The nanobody covers a patch on a reactive intermediate/imine deaminase from Actinomycetota, made up of a glycine- and proline-rich loop near the N-terminus, an alanine-rich helix with the turn that follows it, and the end of a neighbouring helix.

Target: MAEFITEGPGVPPAAGPYSAGVVSGDLCFLSGQIALDPDGAGLVGATTAEQIRQALRNLFAVAAAGGFAANEVVLINVLLTDVGDFPVVNDAYAAELPDGHRPARMTFQAAALPLGAKVEVQGFARHA

Starting nanobody: EVQLVESGGGLVQAGGSLRLSCVASGINISDHLMAWYRQPPGNERDWVATIYDDTTRYADSVKGRFTVSRDNAKNTLYLQMNSLEPEDTATYYCWDPYNNIWGQGTLVTVSS

Modelled complex:
């Protein structure tokens, strides 16, 4: 019995035929998030570090809309358009995580991301 | 240390109103998405309302009757509950999903 998350405070409008997240039992599948302004404007932030901050906030807002706390997000994939941004991305990423929370992660370079975004994050949550 | 403390619950007759408060310490609520949940007797916790910045969202069962708000200067989250019904009887909790912190709850009993 799946619940589709399509809106909520801090959840950017969908840009295509997908849900921002899907809840199935104790699991939540979180769609990729770029640094979209939750109010529907364009991208927030000029740098990759600024963008990952907003993208993570969007990801956590979707999790919260599904009833999942930020420390219940146990996997975060990070897609970059320039892998040379790895150090600045890691600093901003760490600062946006709850204290002591370190999800599993995959990071790789994509040829491009939607709307010319510099970073996209995708996640998976589960209830403890 | 993050703490959330709810207050304002009590016994009220159907049709009445109550205002719940959730005082936060250890966080600045202006930076956080905050939510109200309720747990009716013998049931699971149900989502009631969420606020982040100026955006709010409500469960269908309370829409038009309940209003979530906050006072950033007092670091306090509010839930104004109007036109209360017996089905609104529950322990009400505030929740900070970012830190995964719940308050202790405040009991609201709505009598017919």
């Amino acid at each position: 019995m799946a619940e589709f998350i399509t809106e909520g405070p801090g959840v950017p409008p969908a840009a295509g035929p997908y849900s921002a997240g899907v809840v199935s039992g104790d699991l939540c599948f979180l769609s990729g998030q770029i640094a979209l302004d939750p109010d529907g404007a364009g991208l927030v932030g000029a740098t990759t570090a600024e963008q990952i901050r907003q993208a993570l906030r969007n990801l956590f807002a979707v999790a919260a809309a599904g009833g999942f706390a930020a420390n219940e997000v146990v996997l975060i994939n990070v897609l970059l358009t320039d892998v040379g941004d790895f150090p600045v991305v890691n600093d901003a990423y760490a600062a946006e995580l709850p204290d002591g929370h370190r999800p599993a992660r995959m990071t790789f370079q994509a040829a491009a991301l939607p709307l010319g975004a510099k970073v996209e994050v995708q996640g998976f949550a589960r209830h403890a | 240390e993050v703490q959330l403390v709810e207050s304002g619950g009590g016994l009220v007759q159907a049709g009445g109103s109550l205002r719940l408060s959730c005082v936060a310490s250890g966080i600045n609520i202006s930076d956080h998405l905050m939510a109200w949940y309720r747990q009716p007797p013998g049931n699971e916790r149900d989502w009631v309302a969420t606020i982040y910045d100026d955006t709010t969202r409500y469960a269908d069962s309370v829409k038009g009757r309940f209003t979530v708000s906050r006072d950033n200067a007092k670091n306090t989250l509010y839930l104004q509950m109007n036109s209360l019904e017996p089905e609104d009887t529950a322990t009400y909790y505030c929740w900070d999903p970012y830190n995964n912190i719940w308050g202790q709850g405040t009991l609201v009993t709505v009598s017919s």

All structures and outcomes here come from comparing predicted complexes, and none is measured. Numbering is sequential along each chain rather than by an antibody scheme, and substitutions are always in the binder.

## Design 1: W95L/N100K

W95L/N100K is predicted to be severely damaging. In the starting design, CDR3's Trp95 lies across target Gly67, Phe68 and Ala69, while Asn100 touches target Ala69 and hydrogen-bonds to Asn71. The variant cannot be placed reliably, and losing either the broad ring or the amide could be responsible.

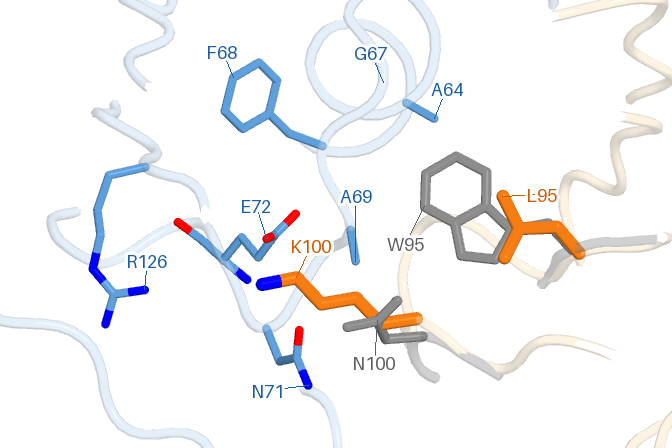
W95L/N100K overlaid on the earlier pose near target Gly67, Phe68, Ala69 and Asn71, with old side chains gray, new ones orange and target residues blue. In every panel, a dashed line is a polar contact in that particular model; only those that persist from model to model count as bonds in the text.

## Design 2: L33R/T55F/N100H

With L33R/T55F/N100H, binding is far less likely, by the model. Binder Leu33 normally rests on target Ala61 and Ala64, Thr55 on Pro9, and Asn100 by Asn71. No convincing complex forms. A charge facing alanines is a plausible culprit, but the substitutions cannot be separated.

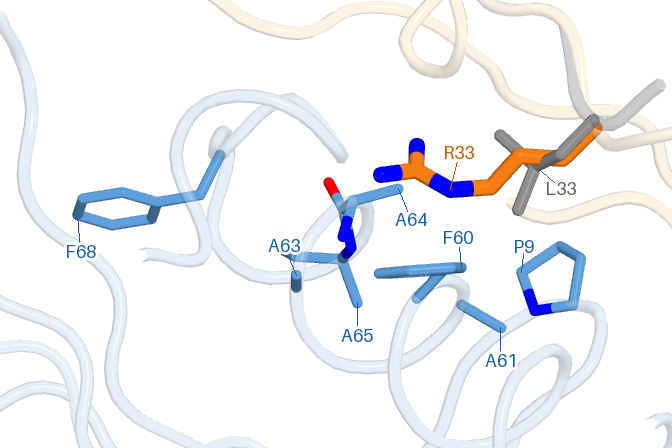
L33R overlaid on the earlier pose near target Pro9, Ala61 and Ala64.

## Design 3: Y52I/R57S/W95Y

Predicted affinity decreases sharply with Y52I/R57S/W95Y. Gone are the Tyr52 ring against target Pro9 and Gly10, the binder's Arg57 with its hydrogen bond to the target Glu7 backbone, and the larger ring at 95. Binding geometry becomes uncertain, perhaps because both CDR2 and CDR3 lose contact area.

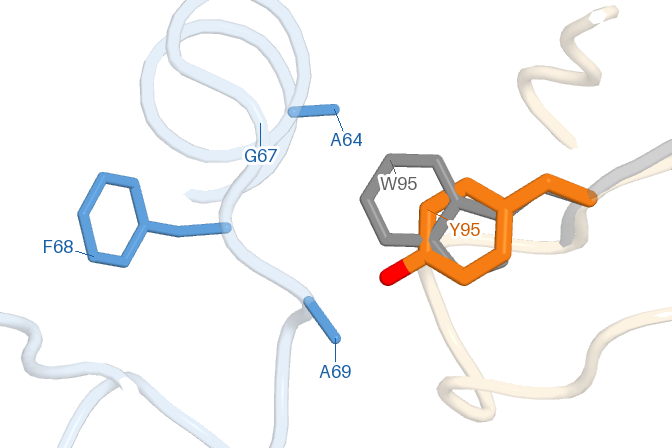
W95Y overlaid on the earlier pose near target Gly67, Phe68 and Ala69.

## Design 4: Y52K

Y52K alone makes the modelled interface deteriorate drastically, leaving no dependable pose. Target Pro9 and Gly10 offer a surface that suits a flat aromatic ring, and a flexible, charged lysine probably cannot cover it as tyrosine does.

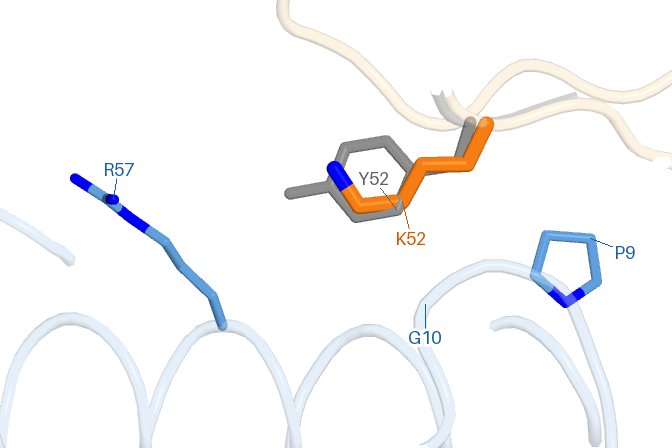
Y52K with target Pro9, Gly10 and Arg57.

## Design 5: T56I/R57L/Y98F

T56I/R57L/Y98F is predicted to be advantageous and becomes the working design. Binder Leu57 gives up arginine's hydrogen bond but sits against target Glu7 and Pro9. Phe98 loses tyrosine's hydrogen bonds to the backbone of target Glu96 and Leu97, keeps Phe60, Glu96 and Pro98, and gains nonpolar contact with Ala70 and Leu97. Position 56 only grazes target Pro9 either way. Hydrophobic fit apparently outweighs the lost bonds, though no single substitution can take the credit.

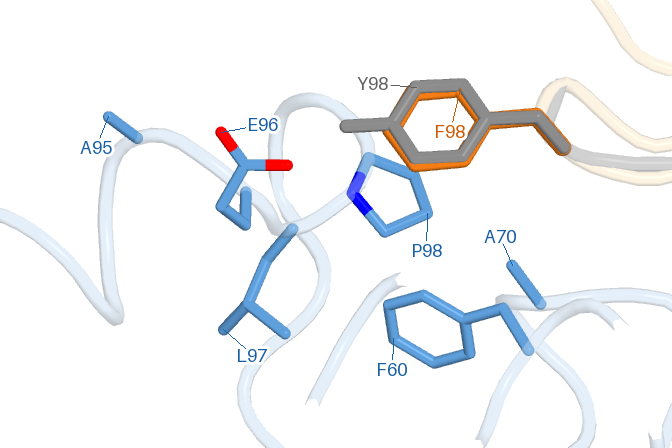
Y98F among target Phe60, Ala70, Glu96, Leu97 and Pro98.

## Design 6: T55I/F98W

The T55I/F98W variant is predicted to bind much more weakly, and the model cannot settle on a complex. Tryptophan may be too large for the pocket around binder Phe98, or isoleucine may fit poorly where Thr55 meets target Pro9.

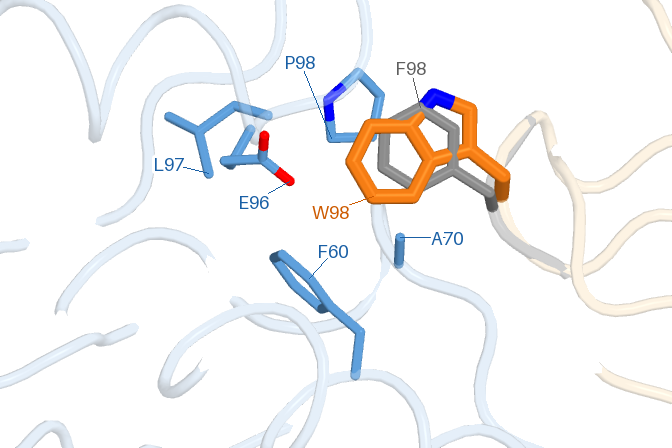
F98W with target Phe60, Ala70, Glu96, Leu97 and Pro98.

## Design 7: L57F

L57F decreases predicted affinity. The ring keeps leucine's contacts with target Glu7 and Pro9 and adds Gly8, so the contacts alone do not explain the loss. Touching more of the loop need not mean fitting it better.

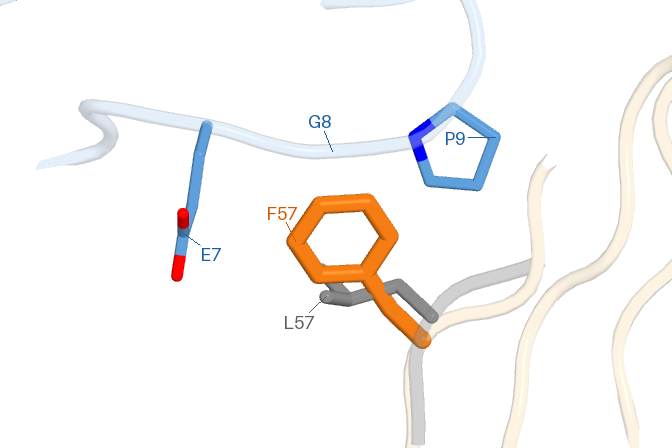
L57F beside target Glu7, Gly8 and Pro9.

## Design 8: Y52W/L57W/N100D

Y52W/L57W/N100D is far less likely to bind, by the model, and yields no trustworthy arrangement. Bulky tryptophans may crowd the target's Pro9 loop, while aspartate puts a charge where a neutral amide bonded to target Asn71. Either could be the cause.

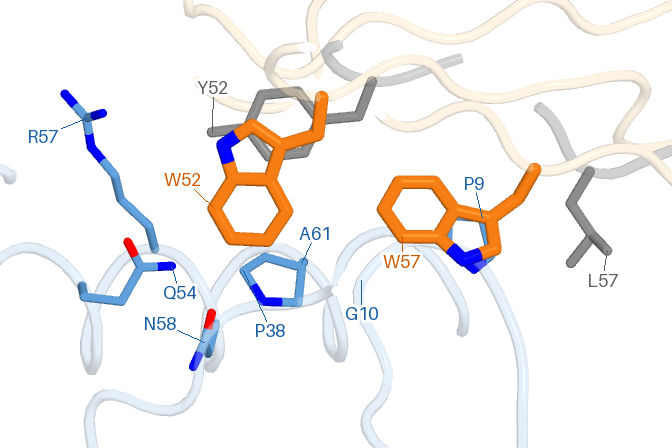
Y52W/L57W near target Pro9, Gly10 and Arg57.

## Design 9: T50I/L57R/P97L

For T50I/L57R/P97L, the modelled interface deteriorates badly and its geometry is unresolved. In the working design, Thr50 touches target Pro9, while Pro97 meets target Ala64 and forms a backbone hydrogen bond with Ala70. Proline may hold CDR3 in shape for that bond. Arginine at 57 was compatible with the starting pose, which points tentatively to the other substitutions.

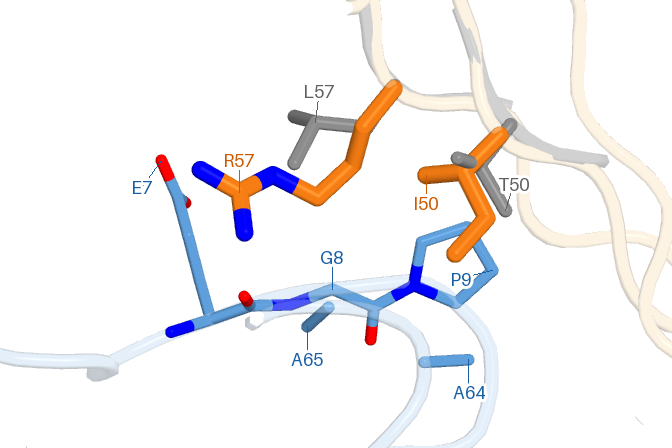
T50I/L57R overlaid on the earlier pose near target Glu7, Pro9 and Ala64.

## Design 10: L33I

L33I increases predicted affinity and is carried forward. Isoleucine touches target Ala61 and Ala64, just as leucine does. With size and partners unchanged, the gain presumably comes from shape: branching nearer the backbone may seat this CDR1 side chain more snugly on the helix.

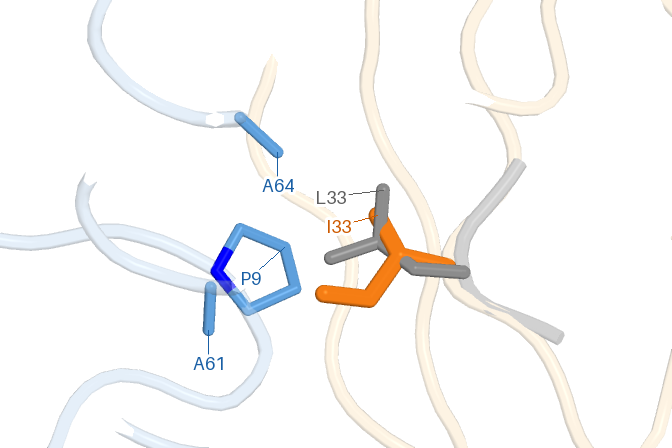
L33I with target Pro9, Ala61 and Ala64.

## Design 11: N28D

N28D is predicted to be tolerated, with essentially no change, and is not kept. Neither side chain at this CDR1 position makes lasting contact with the target, so the new charge seems to have little to act on.

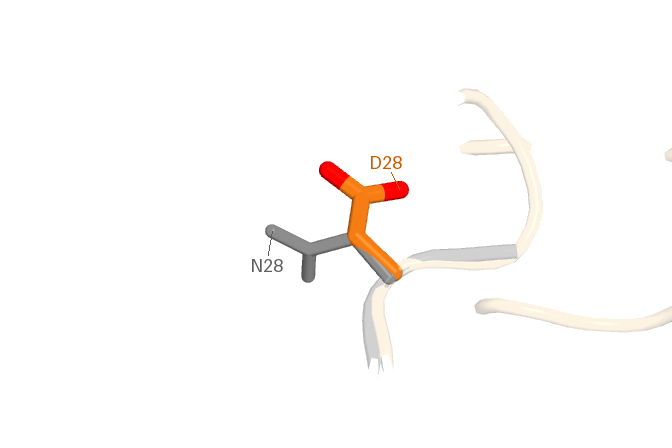
N28D, with no target residue close enough to draw.

## Design 12: T55S/I56T

The modelled interface improves with T55S/I56T, giving a new working design. Binder Ser55 maintains threonine's contact with target Pro9, and position 56, back to its original threonine, still only brushes it. Smaller, more polar side chains may suit this edge, but the contacts reveal neither the reason nor which substitution matters.

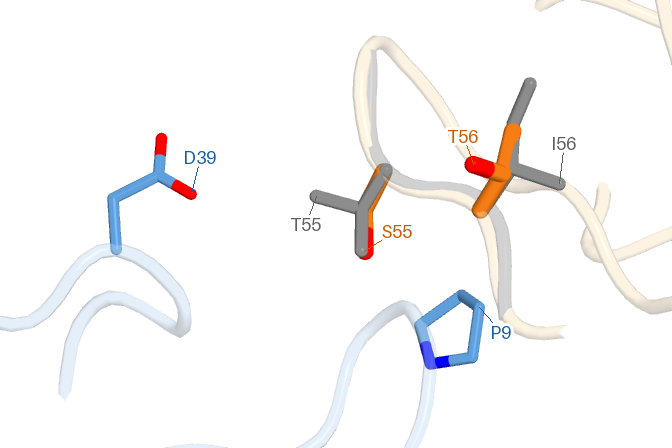
T55S/I56T near target Pro9 and Asp39.

## Design 13: N28D/H32M

N28D/H32M leaves predicted affinity about the same, so the working design stands. Both CDR1 positions lack persistent target contacts before and after, even though 32 directly precedes binder Ile33.

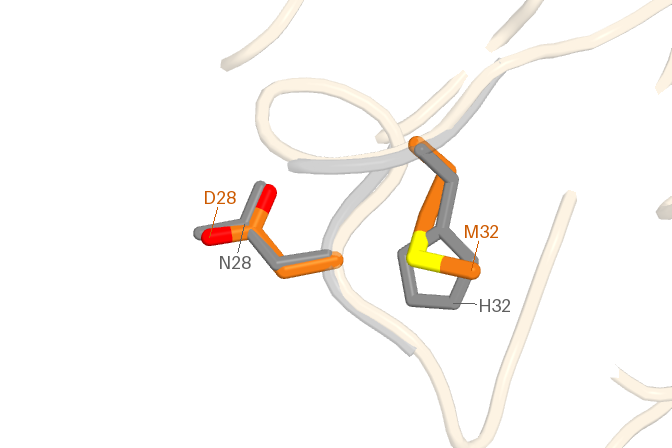
N28D/H32M, with no target residue near enough to show.

## Design 14: T50F

T50F is predicted to be damaging. Phenylalanine keeps threonine's contact with target Pro9 and reaches Ala64 and Ala65, but binder Tyr52 loses target Gly10 and Leu57 loses Pro9. The ring seems to act as a wedge, gaining contacts at its neighbours' expense.

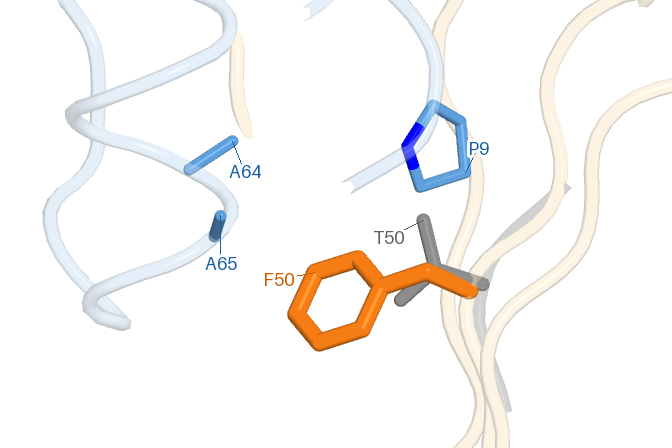
T50F with target Pro9, Ala64 and Ala65.

## Design 15: I33R

With I33R, the nanobody is predicted to bind far more weakly. Arginine retains target Ala61 and hydrogen-bonds to the Pro9 backbone, but loses Ala64. Binder Asp53 also no longer sits near the like-charged target Asp39. Neither the new bond nor that relief compensates, probably because a charged group is costly on this nonpolar helix face.

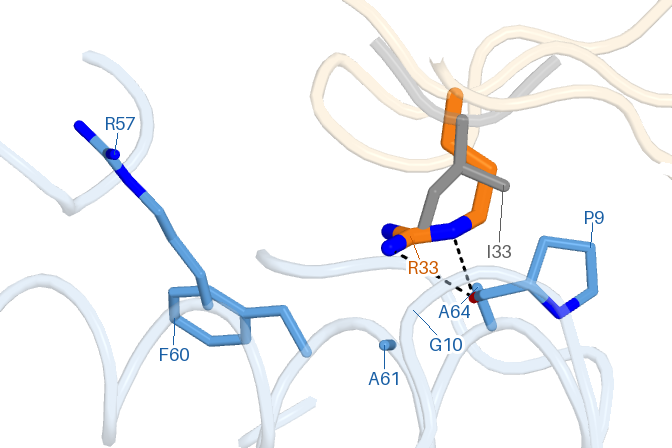
I33R near target Pro9, Ala61 and Ala64.

## Design 16: I33V/F98M

I33V/F98M is less likely to bind, by the model, and is dropped. Binder Val33 still reaches target Ala61 and Ala64, while Met98 keeps Phe60, Ala70, Leu97 and Pro98 but loses Glu96. Both replacements may fill their sites less completely, though their effects cannot be told apart.

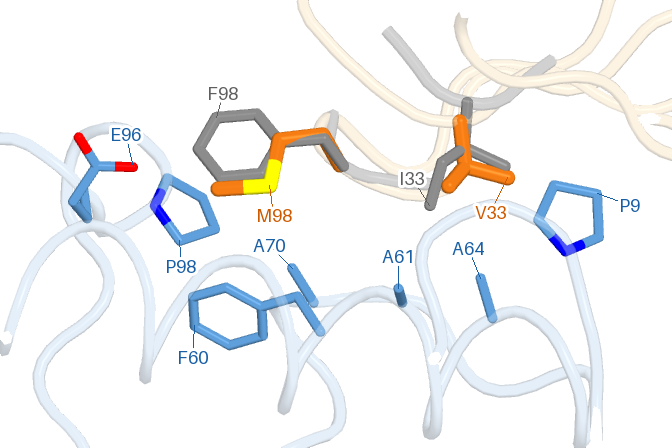
I33V/F98M with target Phe60, Ala61, Ala64, Glu96 and Pro98.

## What the target wants

The best design overall is design 12, which differs from the start by L33I/T55S/R57L/Y98F. It has a confidently modelled interface and is predicted to bind far more tightly than the starting nanobody.

Final nanobody: EVQLVESGGGLVQAGGSLRLSCVASGINISDHIMAWYRQPPGNERDWVATIYDDSTLYADSVKGRFTVSRDNAKNTLYLQMNSLEPEDTATYYCWDPFNNIWGQGTLVTVSS

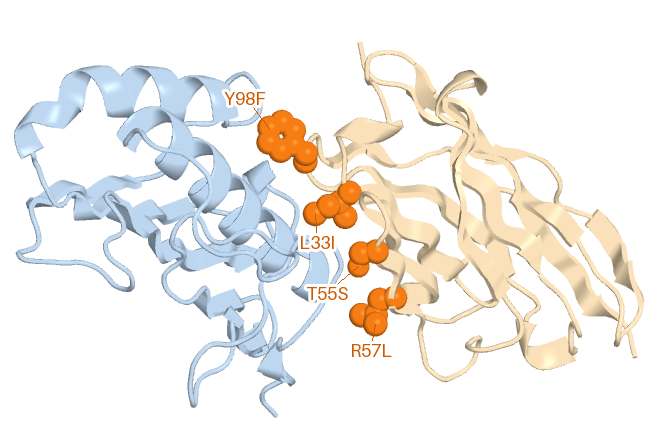
The final complex, with the target pale blue, the binder pale orange and side chains that differ from the start as orange spheres.

The predictions favor close, mostly nonpolar fit. On target Ala61 and Ala64, that means isoleucine at binder position 33. Around target Pro9, they favor small residues at 50 and 55, tyrosine at 52 and leucine at 57. In CDR3, Phe98 suits the pocket between target Phe60 and Pro98, although it and the choices at 55 and 57 were adopted only in combinations.

Trp95 over the target's Gly67–Ala69 turn, Pro97 beside Ala70 and Asn100 bonding to Asn71 look worth preserving, with the caveat that none was changed alone. Binder positions 28 and 32 appear to matter little.

The predictions argue against positive charge at 33 or 52 and against large rings at 50 or 57. An extra contact or hydrogen bond is not enough here if it disturbs the surrounding fit.